Q: The target is a stress-response A/B barrel domain-containing protein from Pseudomonadota, possibly just one domain of it.

Target sequence: MMQHVVMFRRLPHVVADPAREAALVERMRGLDREIDFIRAWRVSANELDRPICWDYLLEATFDDAAAVARYLPHPAHQALIAELKTYFEWVACDYTR

Starting minibinder: MSEEELKKKFLEVMWWMYDNGIDPSVNAETALEYFVKKFGLSDEEREELKEEFEEAYENLFKDNP

Co-folded model of the target and the binder:
Amino acid sequence: MMQHVVMFRRLPHVVADPAREAALVERMRGLDREIDFIRAWRVSANELDRPICWDYLLEATFDDAAAVARYLPHPAHQALIAELKTYFEWVACDYTR
Amino acid sequence: MSEEELKKKFLEVMWWMYDNGIDPSVNAETALEYFVKKFGLSDEEREELKEEFEEAYENLFKDNP
């Protein structure tokens, strides 16, 4: 199965707003309820104060690379990305397990 | 076609390809051929949109989480 792993980090000039961020993270955490072919979906907050740690981790499981390709343009995903890109940068790793 | 309209139709094509068992991640040229077919674009319209379509395609598959 294809694993889709993404780390998110706040952009350096974003003013802190804990309530906004919590709401946005909860929208991200609930995306699998809107996209029924996602097999596993977990969002975790970083817990250790280390300079190399990013702020959030997404761990997702899809059937294959085609499922990831279907997910990327999904309307619910794109609506979330439109808001996320204002506040976060990200890096990803996609691999078969 | 406006940039906003292109983005909407682009995403519609990605969904259409997937629903028809076609992997849209193969390459931008393959995706563009399906876009042209789906919306009945002329050769002139295809050439006018090509660069913008390729940018949207690259952004979707390169930069989205």

A: Every structure and binding outcome here is computed, and nothing has been measured.

Q: In the first round, is predicted binding preserved, improved, or reduced following W15E in the binder?

A: Reduced. The mutation swaps a large aromatic ring in helix 1 for a negatively charged side chain. Neither the starting design nor the variant settles convincingly on the target, so no contact can explain the drop. The start remains the running best.

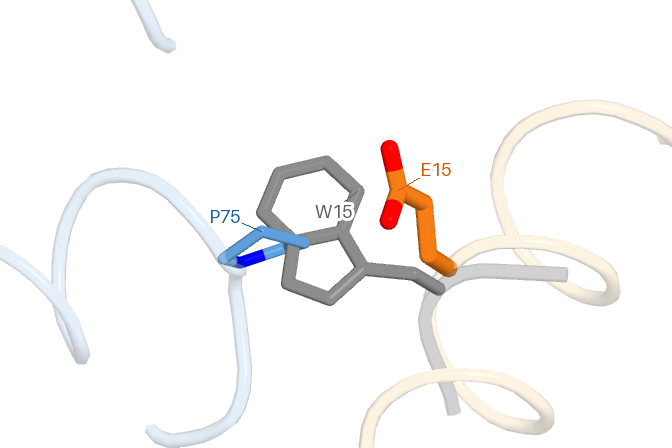
W15E near target P75, with the old binder laid onto the new pose, the old side chain gray, the new one orange and target residues blue. Throughout, dashed lines are the polar contacts of just the one model drawn; the text goes by what most predictions agree on, which may be fewer bonds.

Q: Judge the L60S variant: does predicted binding drop?

A: Yes, it drops. Serine puts a small polar group in place of a hydrophobic one in the binder's helix 3. That may remove useful nonpolar surface, but with both poses uncertain this is only a guess.

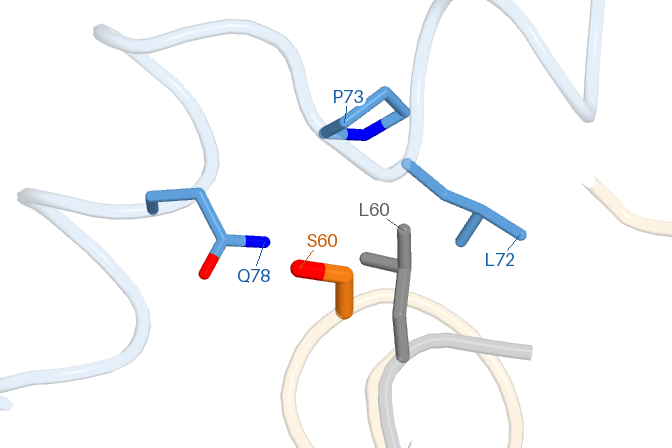
L60S with target L72, P73 and Q78.

Q: Is P65L worth pursuing for binding?

A: No, it is predicted to bind worse. The binder's last residue, in a loop, trades proline's rigid ring for a more flexible hydrophobic side chain. There is still no reliable placement from which to read a cause.

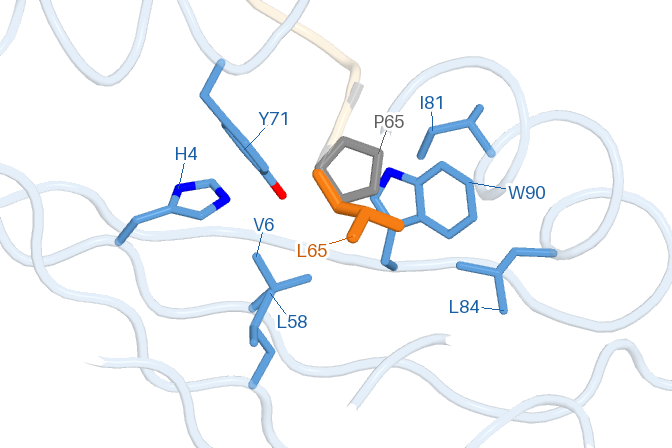
P65L with target H4, V6, L58, Y71, I81, L84 and W90.

Q: Say whether P65F raises predicted binding.

A: It doesn't; binding is about flat. An aromatic ring at the binder's tip is tolerated better than leucine, though the pose stays unresolved. Proline is kept.

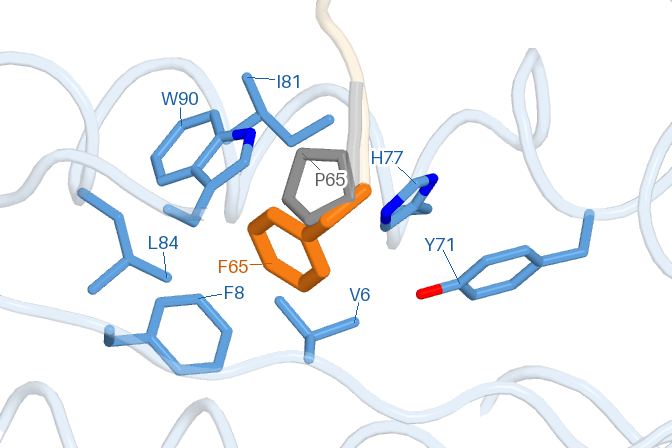
P65F with target V6, F8, Y71, H77, I81, L84 and W90.

Q: Would L11E+D19S disrupt binding?

A: Yes, modelled binding suffers. The binder's helix 1 gains a negative charge at a hydrophobic position and loses one farther along. The mutations come together and the docking remains doubtful, so neither can be singled out.

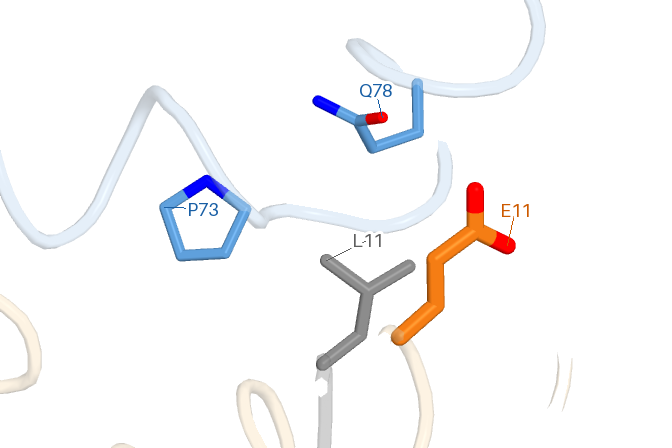
L11E with target P73 and Q78.

Q: Does L60N+F61A preserve, improve, or reduce predicted binding?

A: It reduces it. Neighboring hydrophobic side chains in the binder's helix 3 give way to a polar amide and a methyl group. Lost nonpolar surface is a plausible cause, but there are no dependable contacts to check it against.

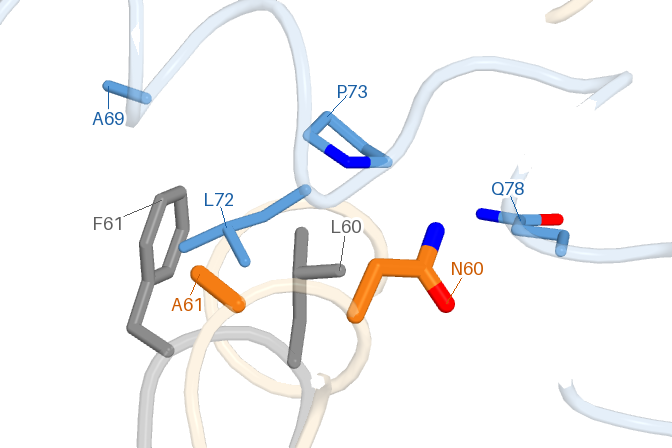
L60N+F61A with target A69, L72, P73 and Q78.

Q: Judge Y18F: does computed binding fall?

A: No, it climbs sharply, and the binder now takes up a well-defined pose. F18, in helix 1, rests against target A69, R70 and P73. The only chemical change is the loss of tyrosine's hydroxyl, which suggests that this patch suits a plain hydrophobic ring better than one with a polar tip. Y18F becomes the running best.

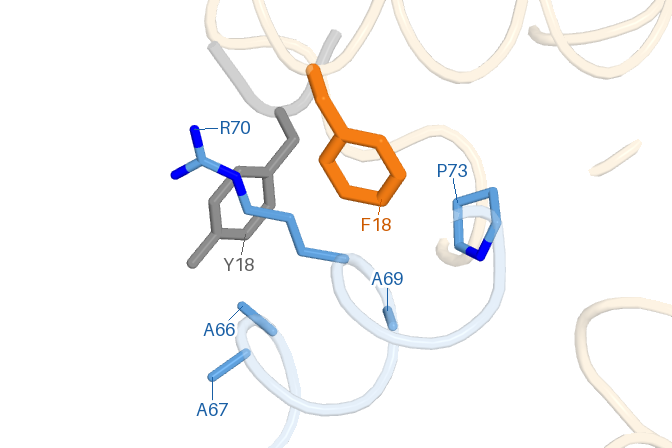
Y18F with target A66, A67, A69, R70 and P73.

Q: On that background, is L60Q worth pursuing?

A: No, it is predicted to bind far worse. Binder L60 lies against target L72 and P73, both nonpolar, and with glutamine the whole pose becomes uncertain again. An amide is probably costly to bury there, which would also fit the earlier result with serine.

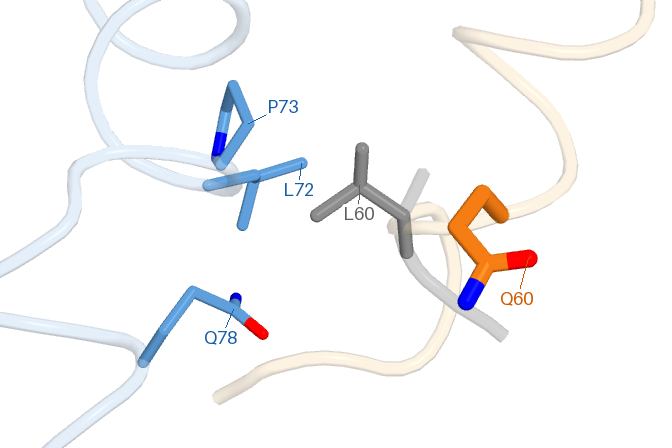
L60Q with target L72, P73 and Q78.

Q: Say whether L60F raises modelled binding.

A: It doesn't; it lowers it a great deal. Phenylalanine still touches target L72 and P73, but binder F61 shifts from target A69 to L72, and binder P65 loses its backbone hydrogen bond to target H77. The ring seems too bulky, disturbing the residues that follow it.

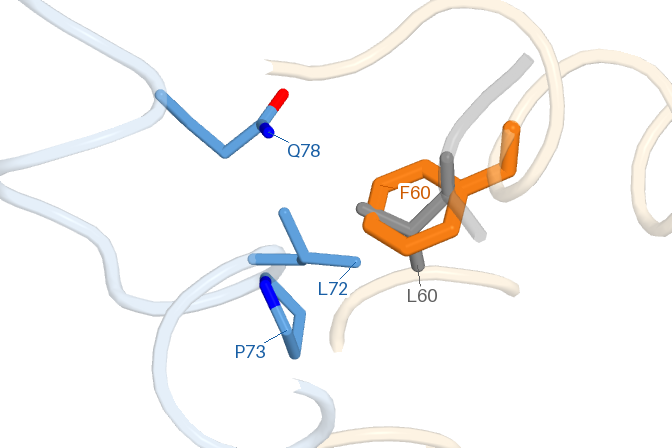
L60F with target L72, P73 and Q78.

Q: Would L60V disrupt binding?

A: No, it enhances predicted binding. Valine keeps the contacts with target L72 and P73, while binder F61 moves from target A69 to P73. Binder D19 gains a salt bridge with target R70, and binder K7 leaves the like-charged target K85 and hydrogen bonds to target Q78. A smaller hydrophobic side chain may let both helices seat better. L60V joins Y18F in the running best.

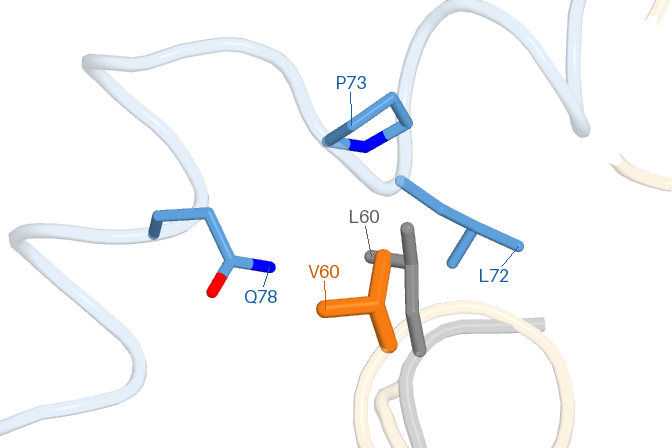
L60V with target L72, P73 and Q78.

Q: Is predicted binding preserved, improved, or reduced following F61L+D63E?

A: Greatly reduced. In helix 3, L61 meets target A69 where F61 met P73, while E63 keeps the backbone hydrogen bond that D63 made to target W90. Helix 1 loses contacts too: binder K7 with target Q78, binder W15 with target R70, and binder F18 with target P73. The contacts cast suspicion on F61L, but neither mutation is tried alone.

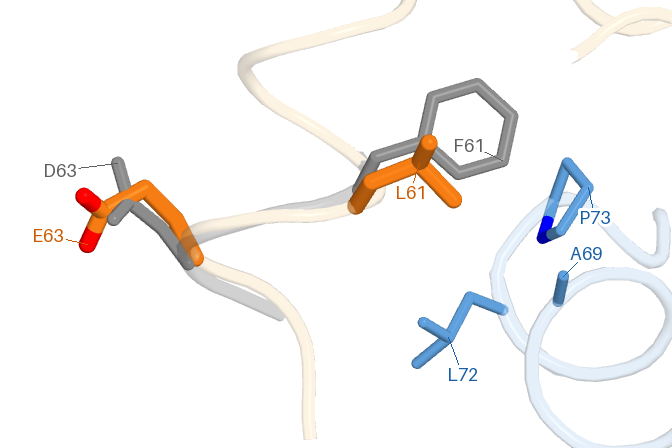
F61L+D63E with target A69, L72 and P73.

Q: Judge the N64Q variant: does expected binding drop?

A: No, it climbs. In the binder's terminal loop, N64 hydrogen bonds to target Q78. Glutamine keeps that bond and also leans against target I81, so its extra methylene appears to add nonpolar contact without sacrificing the amide's partner. N64Q is carried into the running best.

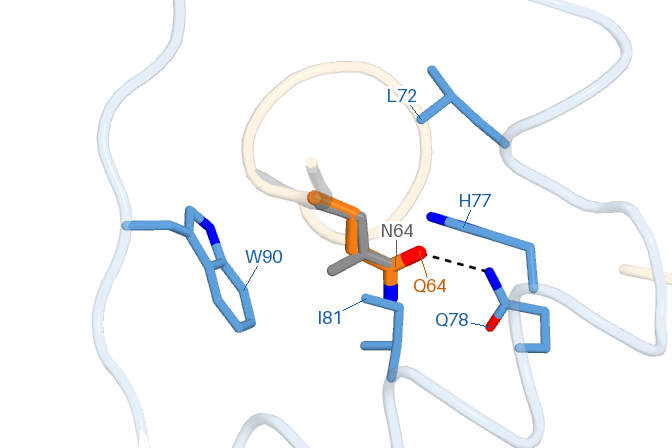
N64Q with target L72, H77, Q78, I81 and W90.

Q: Is the F18W variant worth pursuing for binding?

A: No, the prediction is that it binds worse. Tryptophan stays on target A69 and R70 and reaches A66, but gives up the contact F18 has with P73. The larger ring apparently fits the patch differently, and A66 does not seem to make up for the loss.

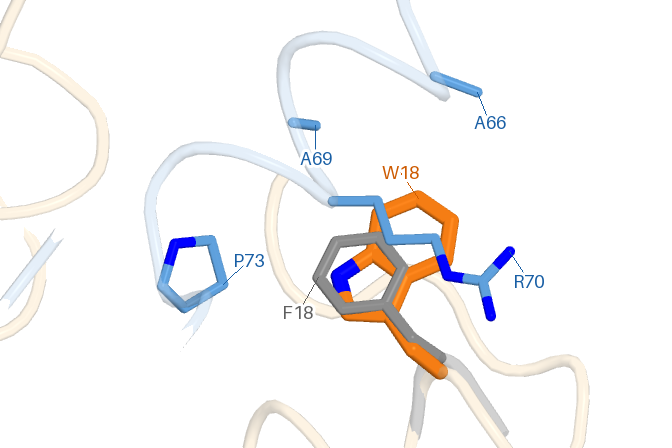
F18W with target A66, A69, R70 and P73.

Q: Say whether S25Y raises binding.

A: It doesn't; predicted binding falls steeply. S25, in a binder loop, only grazes target A69, yet with tyrosine the binder no longer has a trustworthy pose. There may be no room for a large ring at this edge, or the loop may change shape; so faint a contact does not settle it.

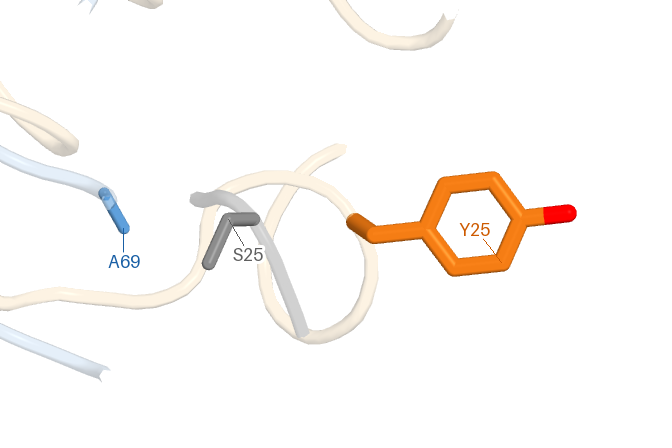
S25Y near target A69, with the variant laid onto the earlier design's pose.

Q: Would F18Q disrupt binding to the target?

A: Yes, it is predicted to weaken binding. Glutamine hydrogen bonds to the backbone of target A69 and still lies along R70, but the ring's packing against A69 and P73 is gone. Binder F61 picks up target L72. The new contacts seem a poor trade for phenylalanine's broad nonpolar face.

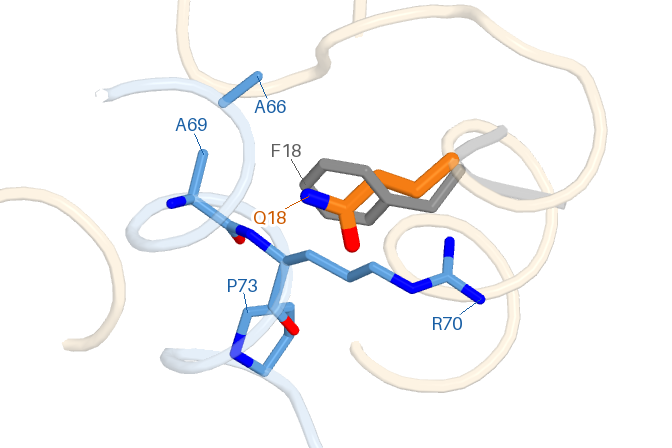
F18Q with target A66, A69, R70 and P73.

Q: Does W15N+A56L preserve, improve, or reduce predicted binding?

A: It improves it greatly. Binder W15 hydrogen bonds to the backbone of target P73 and lies across P73, H74 and P75. N15 keeps the bond and the P73 contact, letting go of the other two. Position 56, in the binder's helix 3, has no lasting target contact as either alanine or leucine, and binder K7 comes close to target K85 again.

These contacts don't explain the gain. Asparagine may make the bond with less crowding, or leucine may steady the binder's fold, but neither is isolated. Both enter the running best.

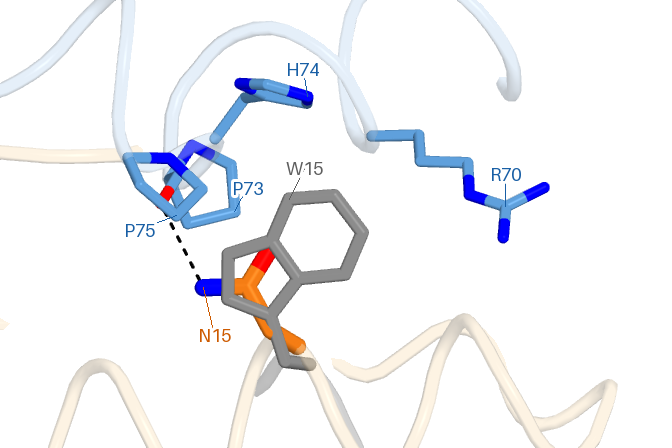
W15N with target R70, P73, H74 and P75.

Q: Judge Q64R: does modelled binding drop?

A: Yes, by a wide margin. Arginine touches target I81 and W90, and binder P65 gains a backbone hydrogen bond to target H4. However, glutamine's bond to target Q78 is lost, and the new positive charge sits near target K85. The missing bond and the repulsion probably outweigh the additions.

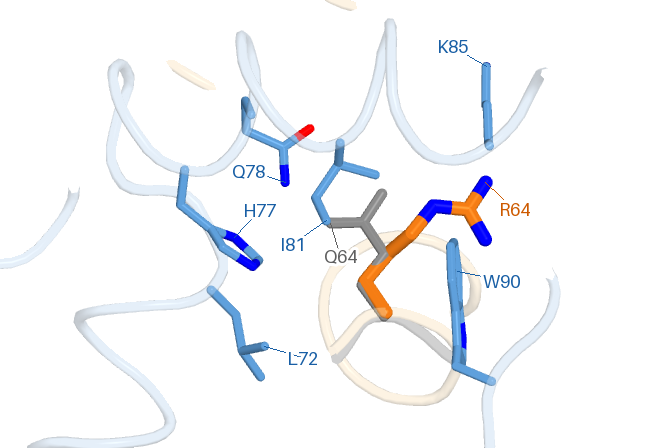
Q64R with target L72, H77, Q78, I81, K85 and W90.

Q: Is F18H worth pursuing?

A: No, it is expected to bind far worse. Histidine touches target A69 and R70 and hydrogen bonds to the A69 backbone, but it misses P73, and binder D19 loses its salt bridge with R70. Like tryptophan and glutamine, it gives up P73, which suggests that this contact is part of phenylalanine's advantage.

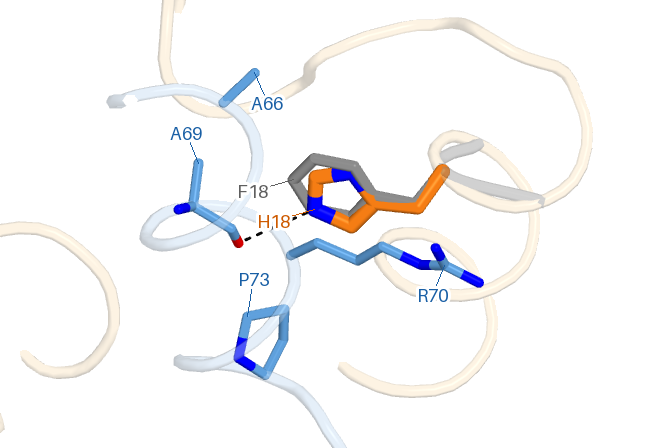
F18H with target A66, A69, R70 and P73.

Q: Which design is best overall?

A: The one carrying W15N+Y18F+A56L+L60V+N64Q. It is predicted to bind far better than the start, and its modelled interface is confident.

Final sequence: MSEEELKKKFLEVMNWMFDNGIDPSVNAETALEYFVKKFGLSDEEREELKEEFEELYENVFKDQP

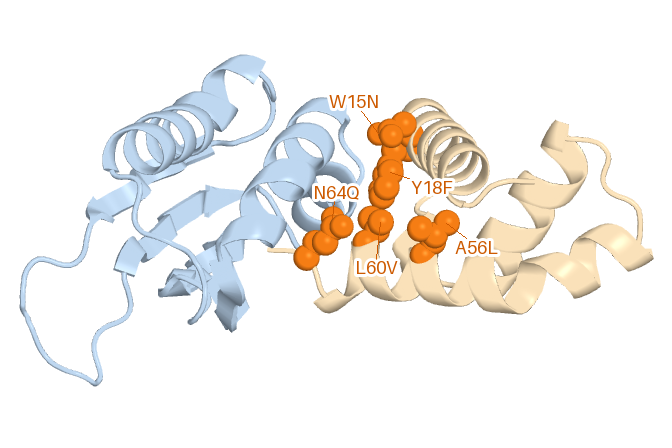
The whole final complex, with the target pale blue, the binder pale orange and the side chains that differ from the start as orange spheres.

Q: What does this target want from a binder?

A: The predictions favor nonpolar side chains of the right size around target P73, which binder L11, M14, N15, F18, V60 and F61 all touch. Phenylalanine does best of the residues tried at binder position 18, spanning target A69, R70 and P73. At position 60, valine suits target L72 and P73 better than leucine does.

Polar contacts surround that patch. Binder N15 hydrogen bonds to the target P73 backbone, though its benefit cannot be separated from that of L56, and binder D19 pairs with target R70. Position 64 favors a neutral amide long enough to reach both target Q78 and I81. The binder's tail also uses its backbone, with D63 bonding to target W90 and P65 to target Y71 and H77, while the proline nestles among target V6, F8, I81 and W90.

The predictions argue against polar or larger side chains at binder position 18, polar or aromatic ones at 60, tyrosine at 25, and arginine at 64, near target K85. They also discourage judging a mutation by added contacts alone, since Q18 and H18 each gain a hydrogen bond and still lower predicted binding.